Engineer: A lone tyrosine stands out on the helical face where our nanobody sits. The target is a winged helix-turn-helix domain from Bacteroidales: MDENIIQQWIDKLYTALKRETGMSIQDLKVECGLSDKEIYLIIGWLIHDHKIIYDMTTDRIKIECEEMNLTCYNTYSMT

The starting nanobody, numbered sequentially along its chain, is: DVQLVESGGGLVQPGGSLRLSCAASESIISLYIIAWYRQGPGEQRELVAVIYIDGSTGYADSVKGRFTISRDNAKNMVYLLMSNLRPEDTAVYYCNRIFGGPWGQGTQVTVSS

The predicted pose of the binder on its target:
């Protein structure tokens, strides 16, 4: 799988997730225009690499807070 | 791998303005999330501003209202317009893709009277 294509998929997903409440996997797939295979590959990698989390209380994927991630600094919903 | 080159740094007085430029080696800058970072003396590198692929932007609280990130797809450039500069903005500034690879050499901004 081409590294540049994977990076473009990641950037689409991250752009969709910049909303602070997070998104369900199904909504992410629709927003990003990705197939089931594509969205699950990226989600698995990003969770493993600590870039996103699954929030069980809201059933949503959210951006994981790191000191190098501006979206975490501006998050107003805590779960 | 896309190479990003920073330029436009310099010495400026407090309250002054400066525009940094981030030039991409290929005309694909609009396909990636691009961010500006800075590293002051003895400090860890911190994220300052980000521009997403849909054109929306985000800023660190310390620079919100003073700094503006923008993208010019025709010139394959990302800019950081810094206004009302303060001594604490003194740092080496870097641009990179979010989660990107190697850092460039950066561009030094020094705010001093």
């Amino acid at each position: 799988m081409d590294e540049n294509i994977i990076q473009q998929w990641i950037d689409k997903l991250y752009t969709a997730l910049k909303r602070e409440t997070g998104m369900s996997i199904q909504d992410l797939k629709v927003e990003c225009g990705l197939s089931d295979k594509e969205i699950y590959l990226i989600i698995g990698w990003l969770i493993h690499d600590h870039k996103i989390i699954y929030d069980m209380t809201t059933d949503r994927i959210k951006i994981e807070c790191e000191e190098m991630n501006l979206t975490c600094y501006n998050t107003y919903s805590m779960t | 791998d896309v190479q990003l080159v920073e330029s436009g740094g310099g010495l400026v007085q407090p309250g002054g303005s400066l525009r940094l430029s981030c030039a991409a080696s290929e005309s694909i800058i609009s396909l990636y999330i691009i961010a500006w970072y800075r590293q002051g003396p003895g400090e860890q590198r911190e994220l300052v501003a980000v521009i997403y692929i849909d054109g929306s932007t985000g800023y660190a609280d310390s620079v919100k209202g003073r700094f503006t990130i923008s993208r010019d797809n025709a010139k394959n450039m990302v800019y950081l317009l810094m206004s009302n500069l303060r001594p604490e903005d003194t740092a080496v500034y870097y641009c990179n893709r979010i989660f990107g690879g190697p850092w460039g050499q950066g561009t030094q901004v020094t705010v001093s009277s």

Analyst: That is the target's Tyr14. Every structure and binding outcome here is a prediction, with no experimental measurement behind it.

Engineer: The binder's Tyr52, in CDR2, rests against the target's Thr15, Lys18 and Thr71. Is Y52R a favourable change?

Analyst: No, it is predicted to be unfavourable, and no reliable pose emerges. Arginine probably suffers from losing the flat ring and bringing positive charge beside Lys18.

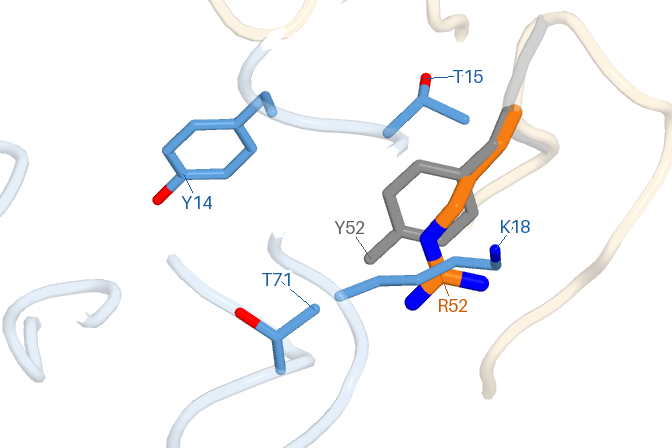
Y52R is overlaid on the earlier pose, with the old side chain gray, the new one orange, and target Tyr14, Thr15, Lys18 and Thr71 blue. Each close-up shows one of several predicted models, with close polar atoms joined by dashes; the text counts only contacts that most of the models share.

Engineer: Leu31, in CDR1, leans on the target's Gln8. Does the L31K mutant retain less affinity than the incumbent, our starting design?

Analyst: Yes, it is predicted to retain less. Its placement is uncertain, so the contacts offer no explanation.

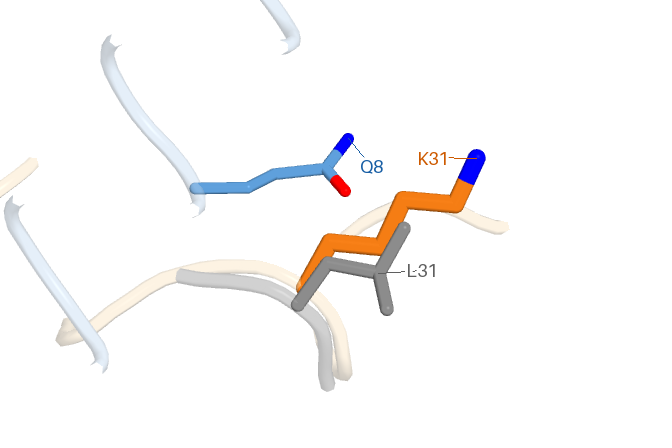
L31K is overlaid on the earlier pose beside target Gln8.

Engineer: Is the binder improved by L31K with Y52W, changing both the leucine on target Gln8 and the ring on target Thr15, Lys18 and Thr71?

Analyst: It appears not; computed binding worsens, with no dependable pose. L31K already hurts alone, so this says little about tryptophan.

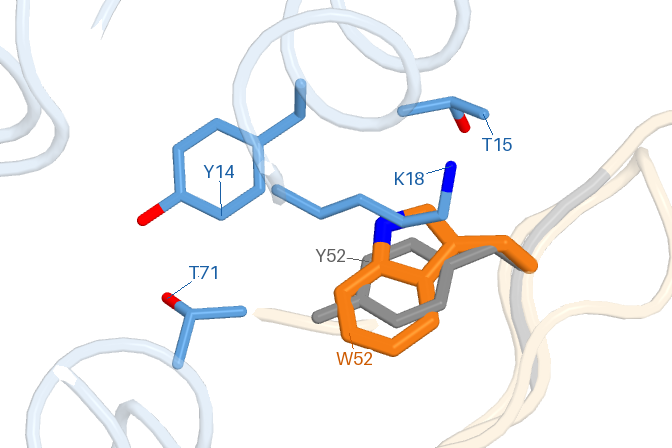
Y52W is overlaid on the earlier pose near target Tyr14, Thr15, Lys18 and Thr71.

Engineer: Ile33, in CDR1, touches the target's Asp11 and Tyr14 and has a backbone hydrogen bond to Asp11. Does I33R improve complementarity?

Analyst: No, modelled binding worsens and the pose is unresolved. Despite the nearby acid, a long charged side chain may fit poorly where the backbone comes so close.

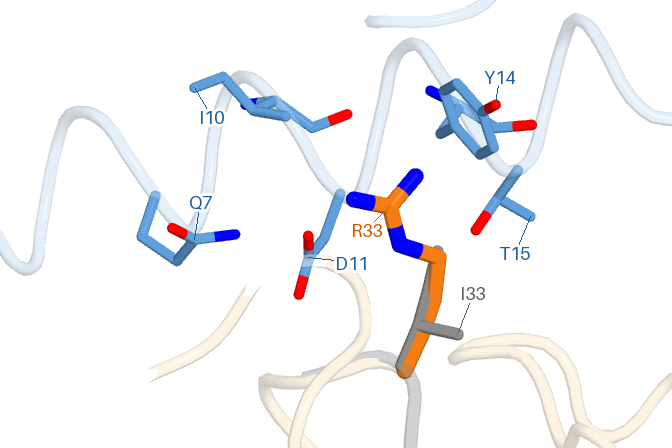
I33R is overlaid on the earlier pose near target Asp11 and Tyr14.

Engineer: Ile53, in CDR2, contacts the target's Asp11, Lys12 and Thr15, next to where the binder's Tyr52 meets Thr15 and Lys18. Will Y52W with I53L engage the target more strongly?

Analyst: No, less strongly, by prediction. Both mutations keep their chemical class, and without a trustworthy pose the loss is unexplained.

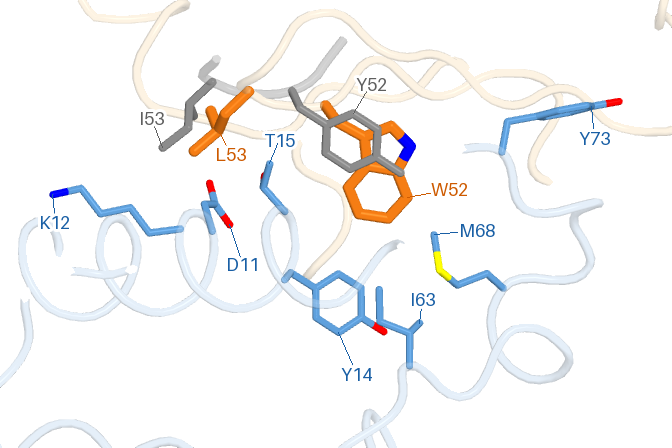
Y52W and I53L are shown with target residues including Asp11, Lys12, Tyr14 and Thr15.

Engineer: Take I33L, S56R and I98L. On the target, our Ile33 meets Asp11 and Tyr14, CDR2's Ser56 meets Lys18, and CDR3's Ile98 meets Tyr14. Does this mutant hold on as well as before?

Analyst: Yes, about as well in the prediction, but in a different pose. Arg56 touches the target's His50 and forms a salt bridge with its Glu64, Leu98 meets its Tyr73, and Leu33 grazes the target's own Ile53. The new contacts may simply offset the old. The incumbent stays.

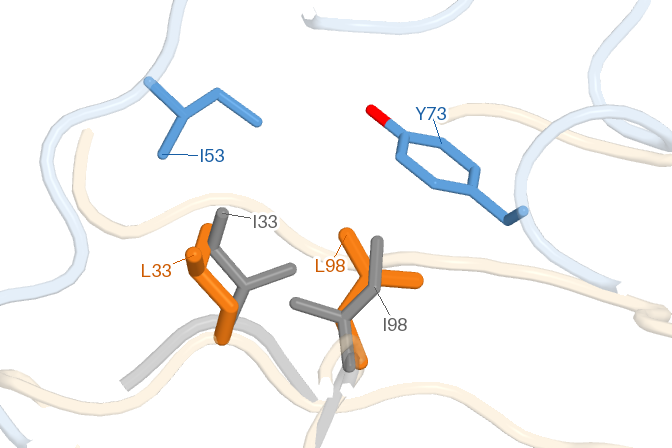
I33L and I98L are shown near target Ile53 and Tyr73, with the old binder overlaid on the new pose.

Engineer: Are I33K, Y59Q and I98M favourable together? Both isoleucines contact target Tyr14, Ile33 also holds target Asp11, and CDR2's Tyr59 skims target Leu70 and Asn74.

Analyst: No, the prediction is unfavourable, with no settled pose. Disturbed packing around Tyr14 is plausible, but no single mutation can be blamed.

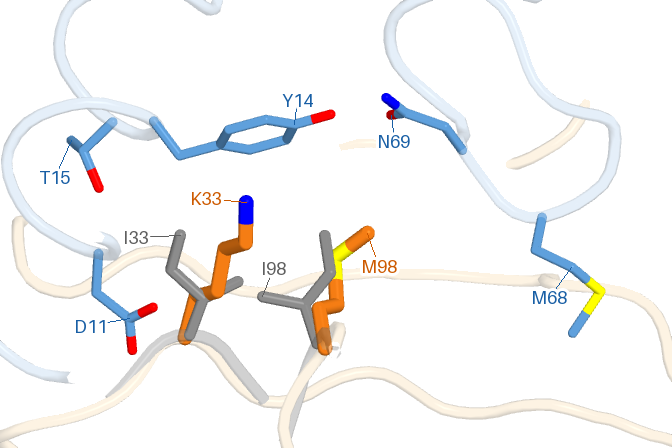
I33K and I98M are overlaid on the earlier pose near target Asp11, Tyr14 and Met68.

Engineer: Consider Y32K, I53F and G58S. CDR1's Tyr32 lies on target Gln7 and Gln8, our Ile53 on target Asp11, Lys12 and Thr15, and CDR2's Gly58 just reaches target Leu70. Does this mutant retain less affinity?

Analyst: Yes, less is expected, and it cannot be placed reliably. Losing one ring or crowding in another could be responsible.

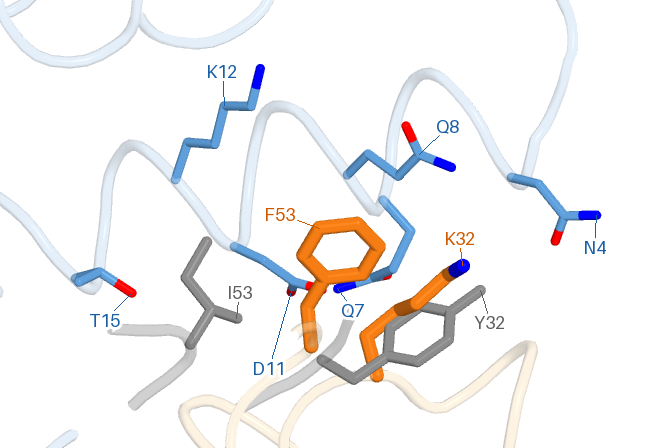
Y32K and I53F are shown with target Gln7, Gln8, Asp11, Lys12 and Thr15.

Engineer: Is the binder improved by I33P and I53S, replacing the two isoleucines against the target's Asp11?

Analyst: It appears not; predicted binding worsens, and no clear pose results. Proline lacks a backbone NH, which may cost the hydrogen bond to Asp11, while serine offers less packing surface.

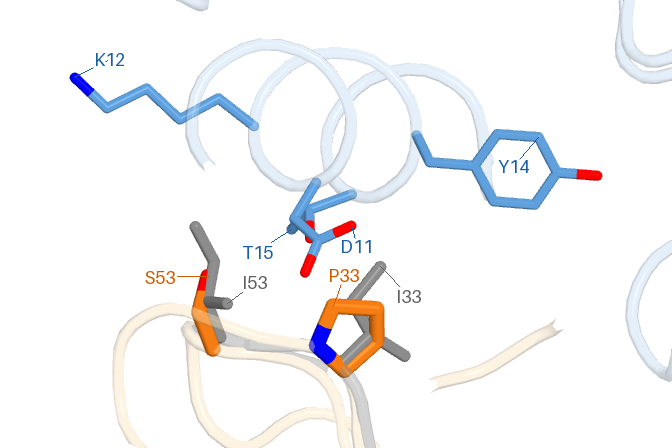
I33P and I53S are overlaid on the earlier pose near target Asp11, Lys12, Tyr14 and Thr15.

Engineer: Do Y52W, I53L and G58D improve complementarity? On the target, the old tyrosine touches Thr15, Lys18 and Thr71, the isoleucine touches Asp11, Lys12 and Thr15, and the glycine brushes Leu70.

Analyst: Yes, modelled binding improves, and this becomes the incumbent. Trp52 spans target Tyr14, Thr15 and Lys18, and Leu53 keeps isoleucine's partners, though our Ile33 and Ile98 leave Tyr14. Y52W with I53L was unfavourable, so G58D makes the difference in this background. Asp58 only grazes target Leu70 and Asn74, which hardly explains it; its charge may suit the basic residues nearby.

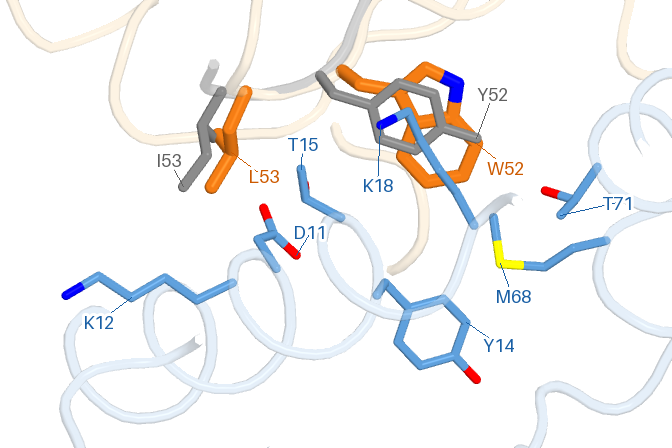
Y52W and I53L are shown with target Asp11, Lys12, Tyr14, Thr15 and Lys18.

Engineer: Our Ser56 now scarcely reaches target Lys18, and our Ile98 only brushes target Asp11. Will S56D with I98R engage the target more strongly?

Analyst: Yes, more strongly, as computed, and both carry forward. Asp56 forms salt bridges with target Lys18 and Arg19, and Arg98 hydrogen-bonds to the backbone of target Glu67. Our Arg97 gains contact with target Gln7, while our Phe99 leaves target Ile10. Turning marginal contacts into polar bonds probably helps, though the credit cannot be divided.

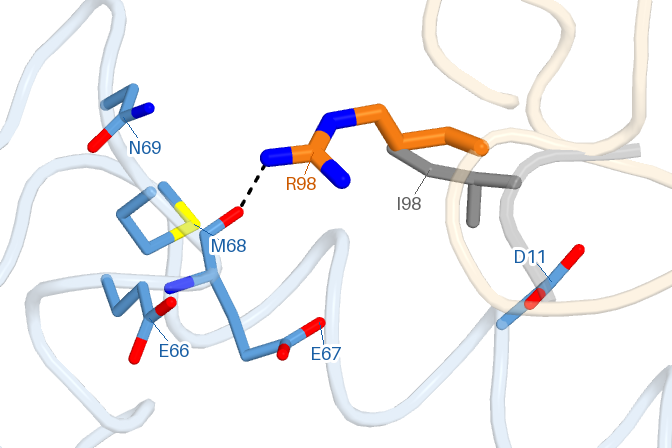
I98R is shown with target Asp11, Glu66, Glu67, Met68 and Asn69.

Engineer: Our Leu31 still rests on target Gln8. With L31K in this background, does the binder hold on as well as before?

Analyst: Yes, about as well, by prediction. Lys31 keeps the Gln8 contact, though our Arg97 loses its hydrogen bond and packing with target Gln7. Since L31K hurt the starting design, its cost seems to depend on the surrounding interface. The incumbent keeps leucine.

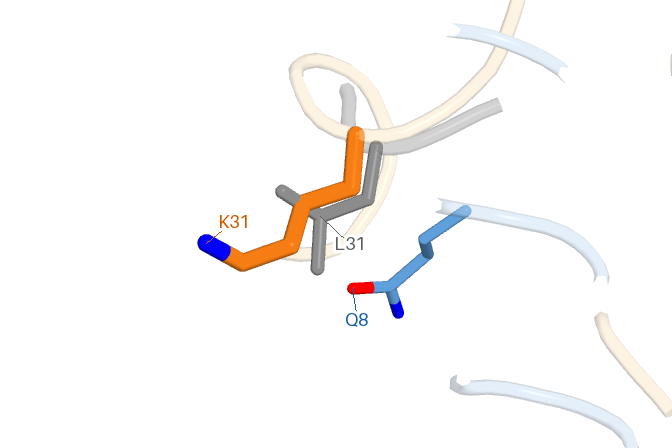
L31K is shown beside target Gln8.

Engineer: Phe99, in CDR3, sits against the target's Tyr14 and Glu67. Is F99Y favourable?

Analyst: Yes, it is predicted to be favourable and joins the incumbent. Tyr99 stays on Tyr14, hydrogen-bonds to Glu67's backbone, and uses its own backbone to bond with target Gln7, which our Arg97 releases. The hydroxyl likely adds an anchor while preserving the ring's packing.

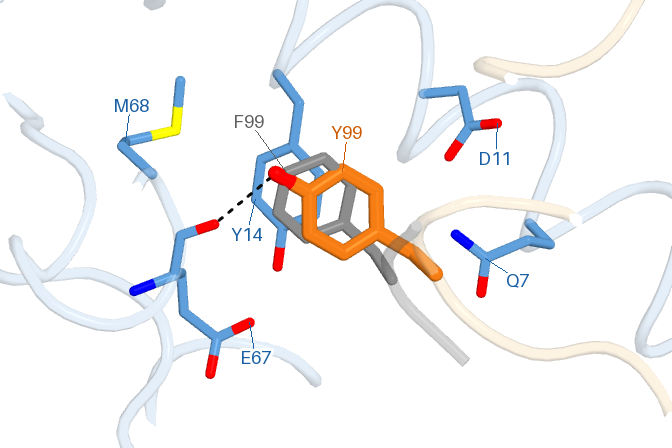
F99Y is shown with target Gln7, Tyr14 and Glu67.

Engineer: Take L53N, D54S and D56S. Leu53 covers target Asp11, Lys12 and Thr15; Asp54 touches Thr15 and pairs with target Lys18; Asp56 pairs with Lys18 and Arg19. Does this mutant retain less affinity?

Analyst: Yes, far less in the prediction, with no credible pose. Stripping CDR2 of these salt bridges and a hydrophobic contact together is the likely cause.

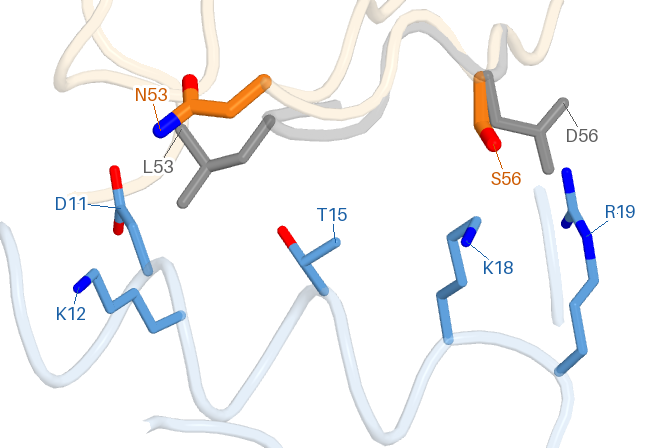
L53N and D56S are overlaid on the earlier pose near target Asp11, Lys12, Thr15, Lys18 and Arg19.

Engineer: Is the binder improved by Y32W and Y99R? Tyr32 lies on target Gln7 and Gln8, hydrogen-bonding to the latter, while Tyr99 holds target Gln7, Tyr14 and Glu67.

Analyst: It appears not; computed binding worsens sharply. Trp32 only skims target Asn4 and Asp11. Arg99 bonds to Gln7, touches target Ile10 and Tyr14, and forms a salt bridge with Asp11, while our Arg98 gains target Met68. These apparently cannot replace what the tyrosines supply, though either mutation could dominate.

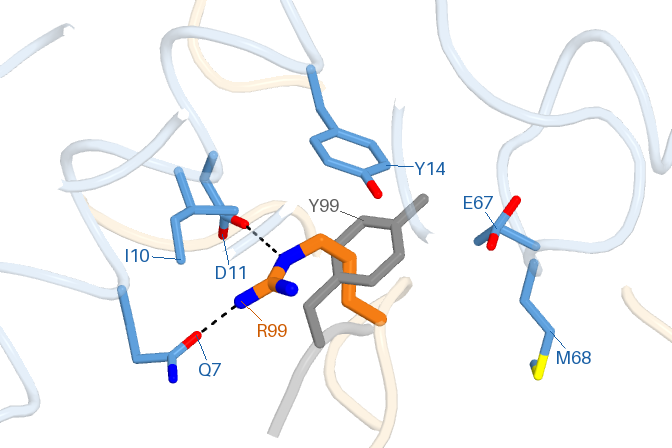
Y99R is shown with target Gln7, Ile10, Asp11, Tyr14 and Glu67.

Engineer: Our Asp56 forms salt bridges with target Lys18 and Arg19. Does D56W improve complementarity?

Analyst: No, predicted binding becomes much worse. Trp56 touches both residues but cannot pair with their charges. Our Asp58 also loses a salt bridge it has by now with Arg19, gaining a hydrogen bond to target Thr71's backbone. Charge seems to matter more than bulk here.

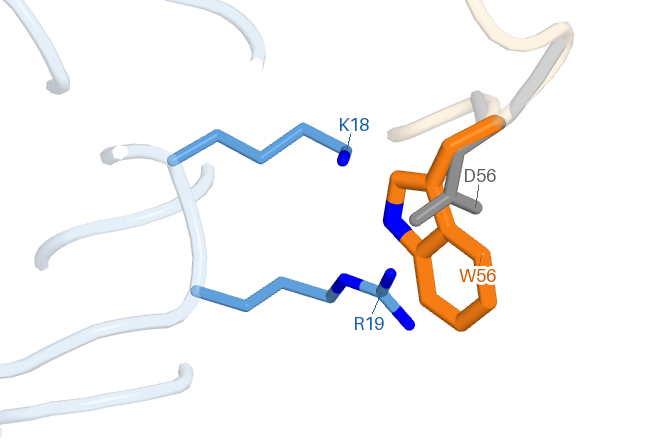
D56W is shown with target Lys18 and Arg19.

Engineer: Our Trp52 now contacts target Tyr14, Thr15, Lys18 and Met68, and our Asp54 touches Thr15 and pairs with Lys18. Will W52G with D54N engage the target more strongly?

Analyst: No, far less strongly, as modelled, and the pose is undetermined. Glycine removes the broad ring and asparagine the charge; either loss could matter.

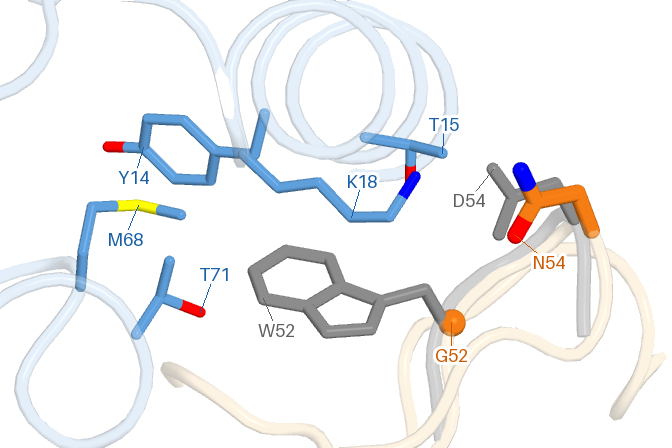
W52G and D54N are overlaid on the earlier pose near target Tyr14, Thr15, Lys18 and Met68.

Engineer: Which design is best overall?

Analyst: The incumbent carrying Y52W, I53L, S56D, G58D, I98R and F99Y. Its predicted binding is far better than the start's, with moderate confidence in the interface: DVQLVESGGGLVQPGGSLRLSCAASESIISLYIIAWYRQGPGEQRELVAVIWLDGDTDYADSVKGRFTISRDNAKNMVYLLMSNLRPEDTAVYYCNRRYGGPWGQGTQVTVSS

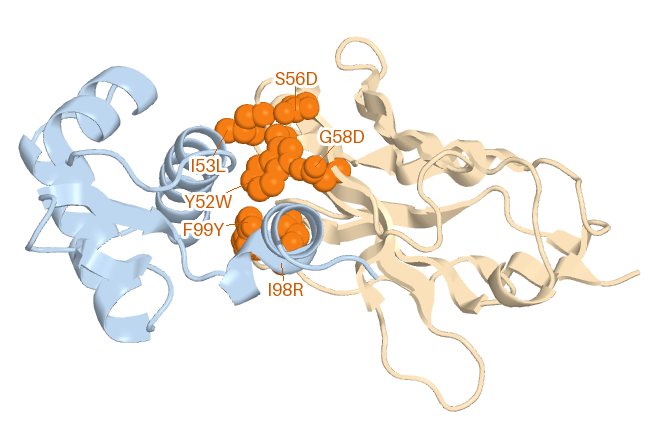
The final complex shows the target in pale blue, the binder in pale orange, and side chains changed from the start as orange spheres.

Engineer: What does this target want from a binder?

Analyst: The predictions favour an acidic CDR2, with aspartates at 54, 56 and 58 facing the target's Lys18 and Arg19. Alongside Asp58, they favour tryptophan at 52 and leucine at 53, covering the helix around target Thr15. In CDR3, they favour Tyr99 against target Tyr14, with both it and Arg98 bonding to target Glu67's backbone. CDR1 keeps Tyr32 on target Gln7 and Gln8, and Ile33 on target Asp11.

They disfavour arginine at binder positions 33 or 52, and trading Asp56's charge for bulk. Removing CDR2's acids or replacing the aromatics at 32, 52 and 99 also looks costly, though that evidence comes mostly from combined mutations.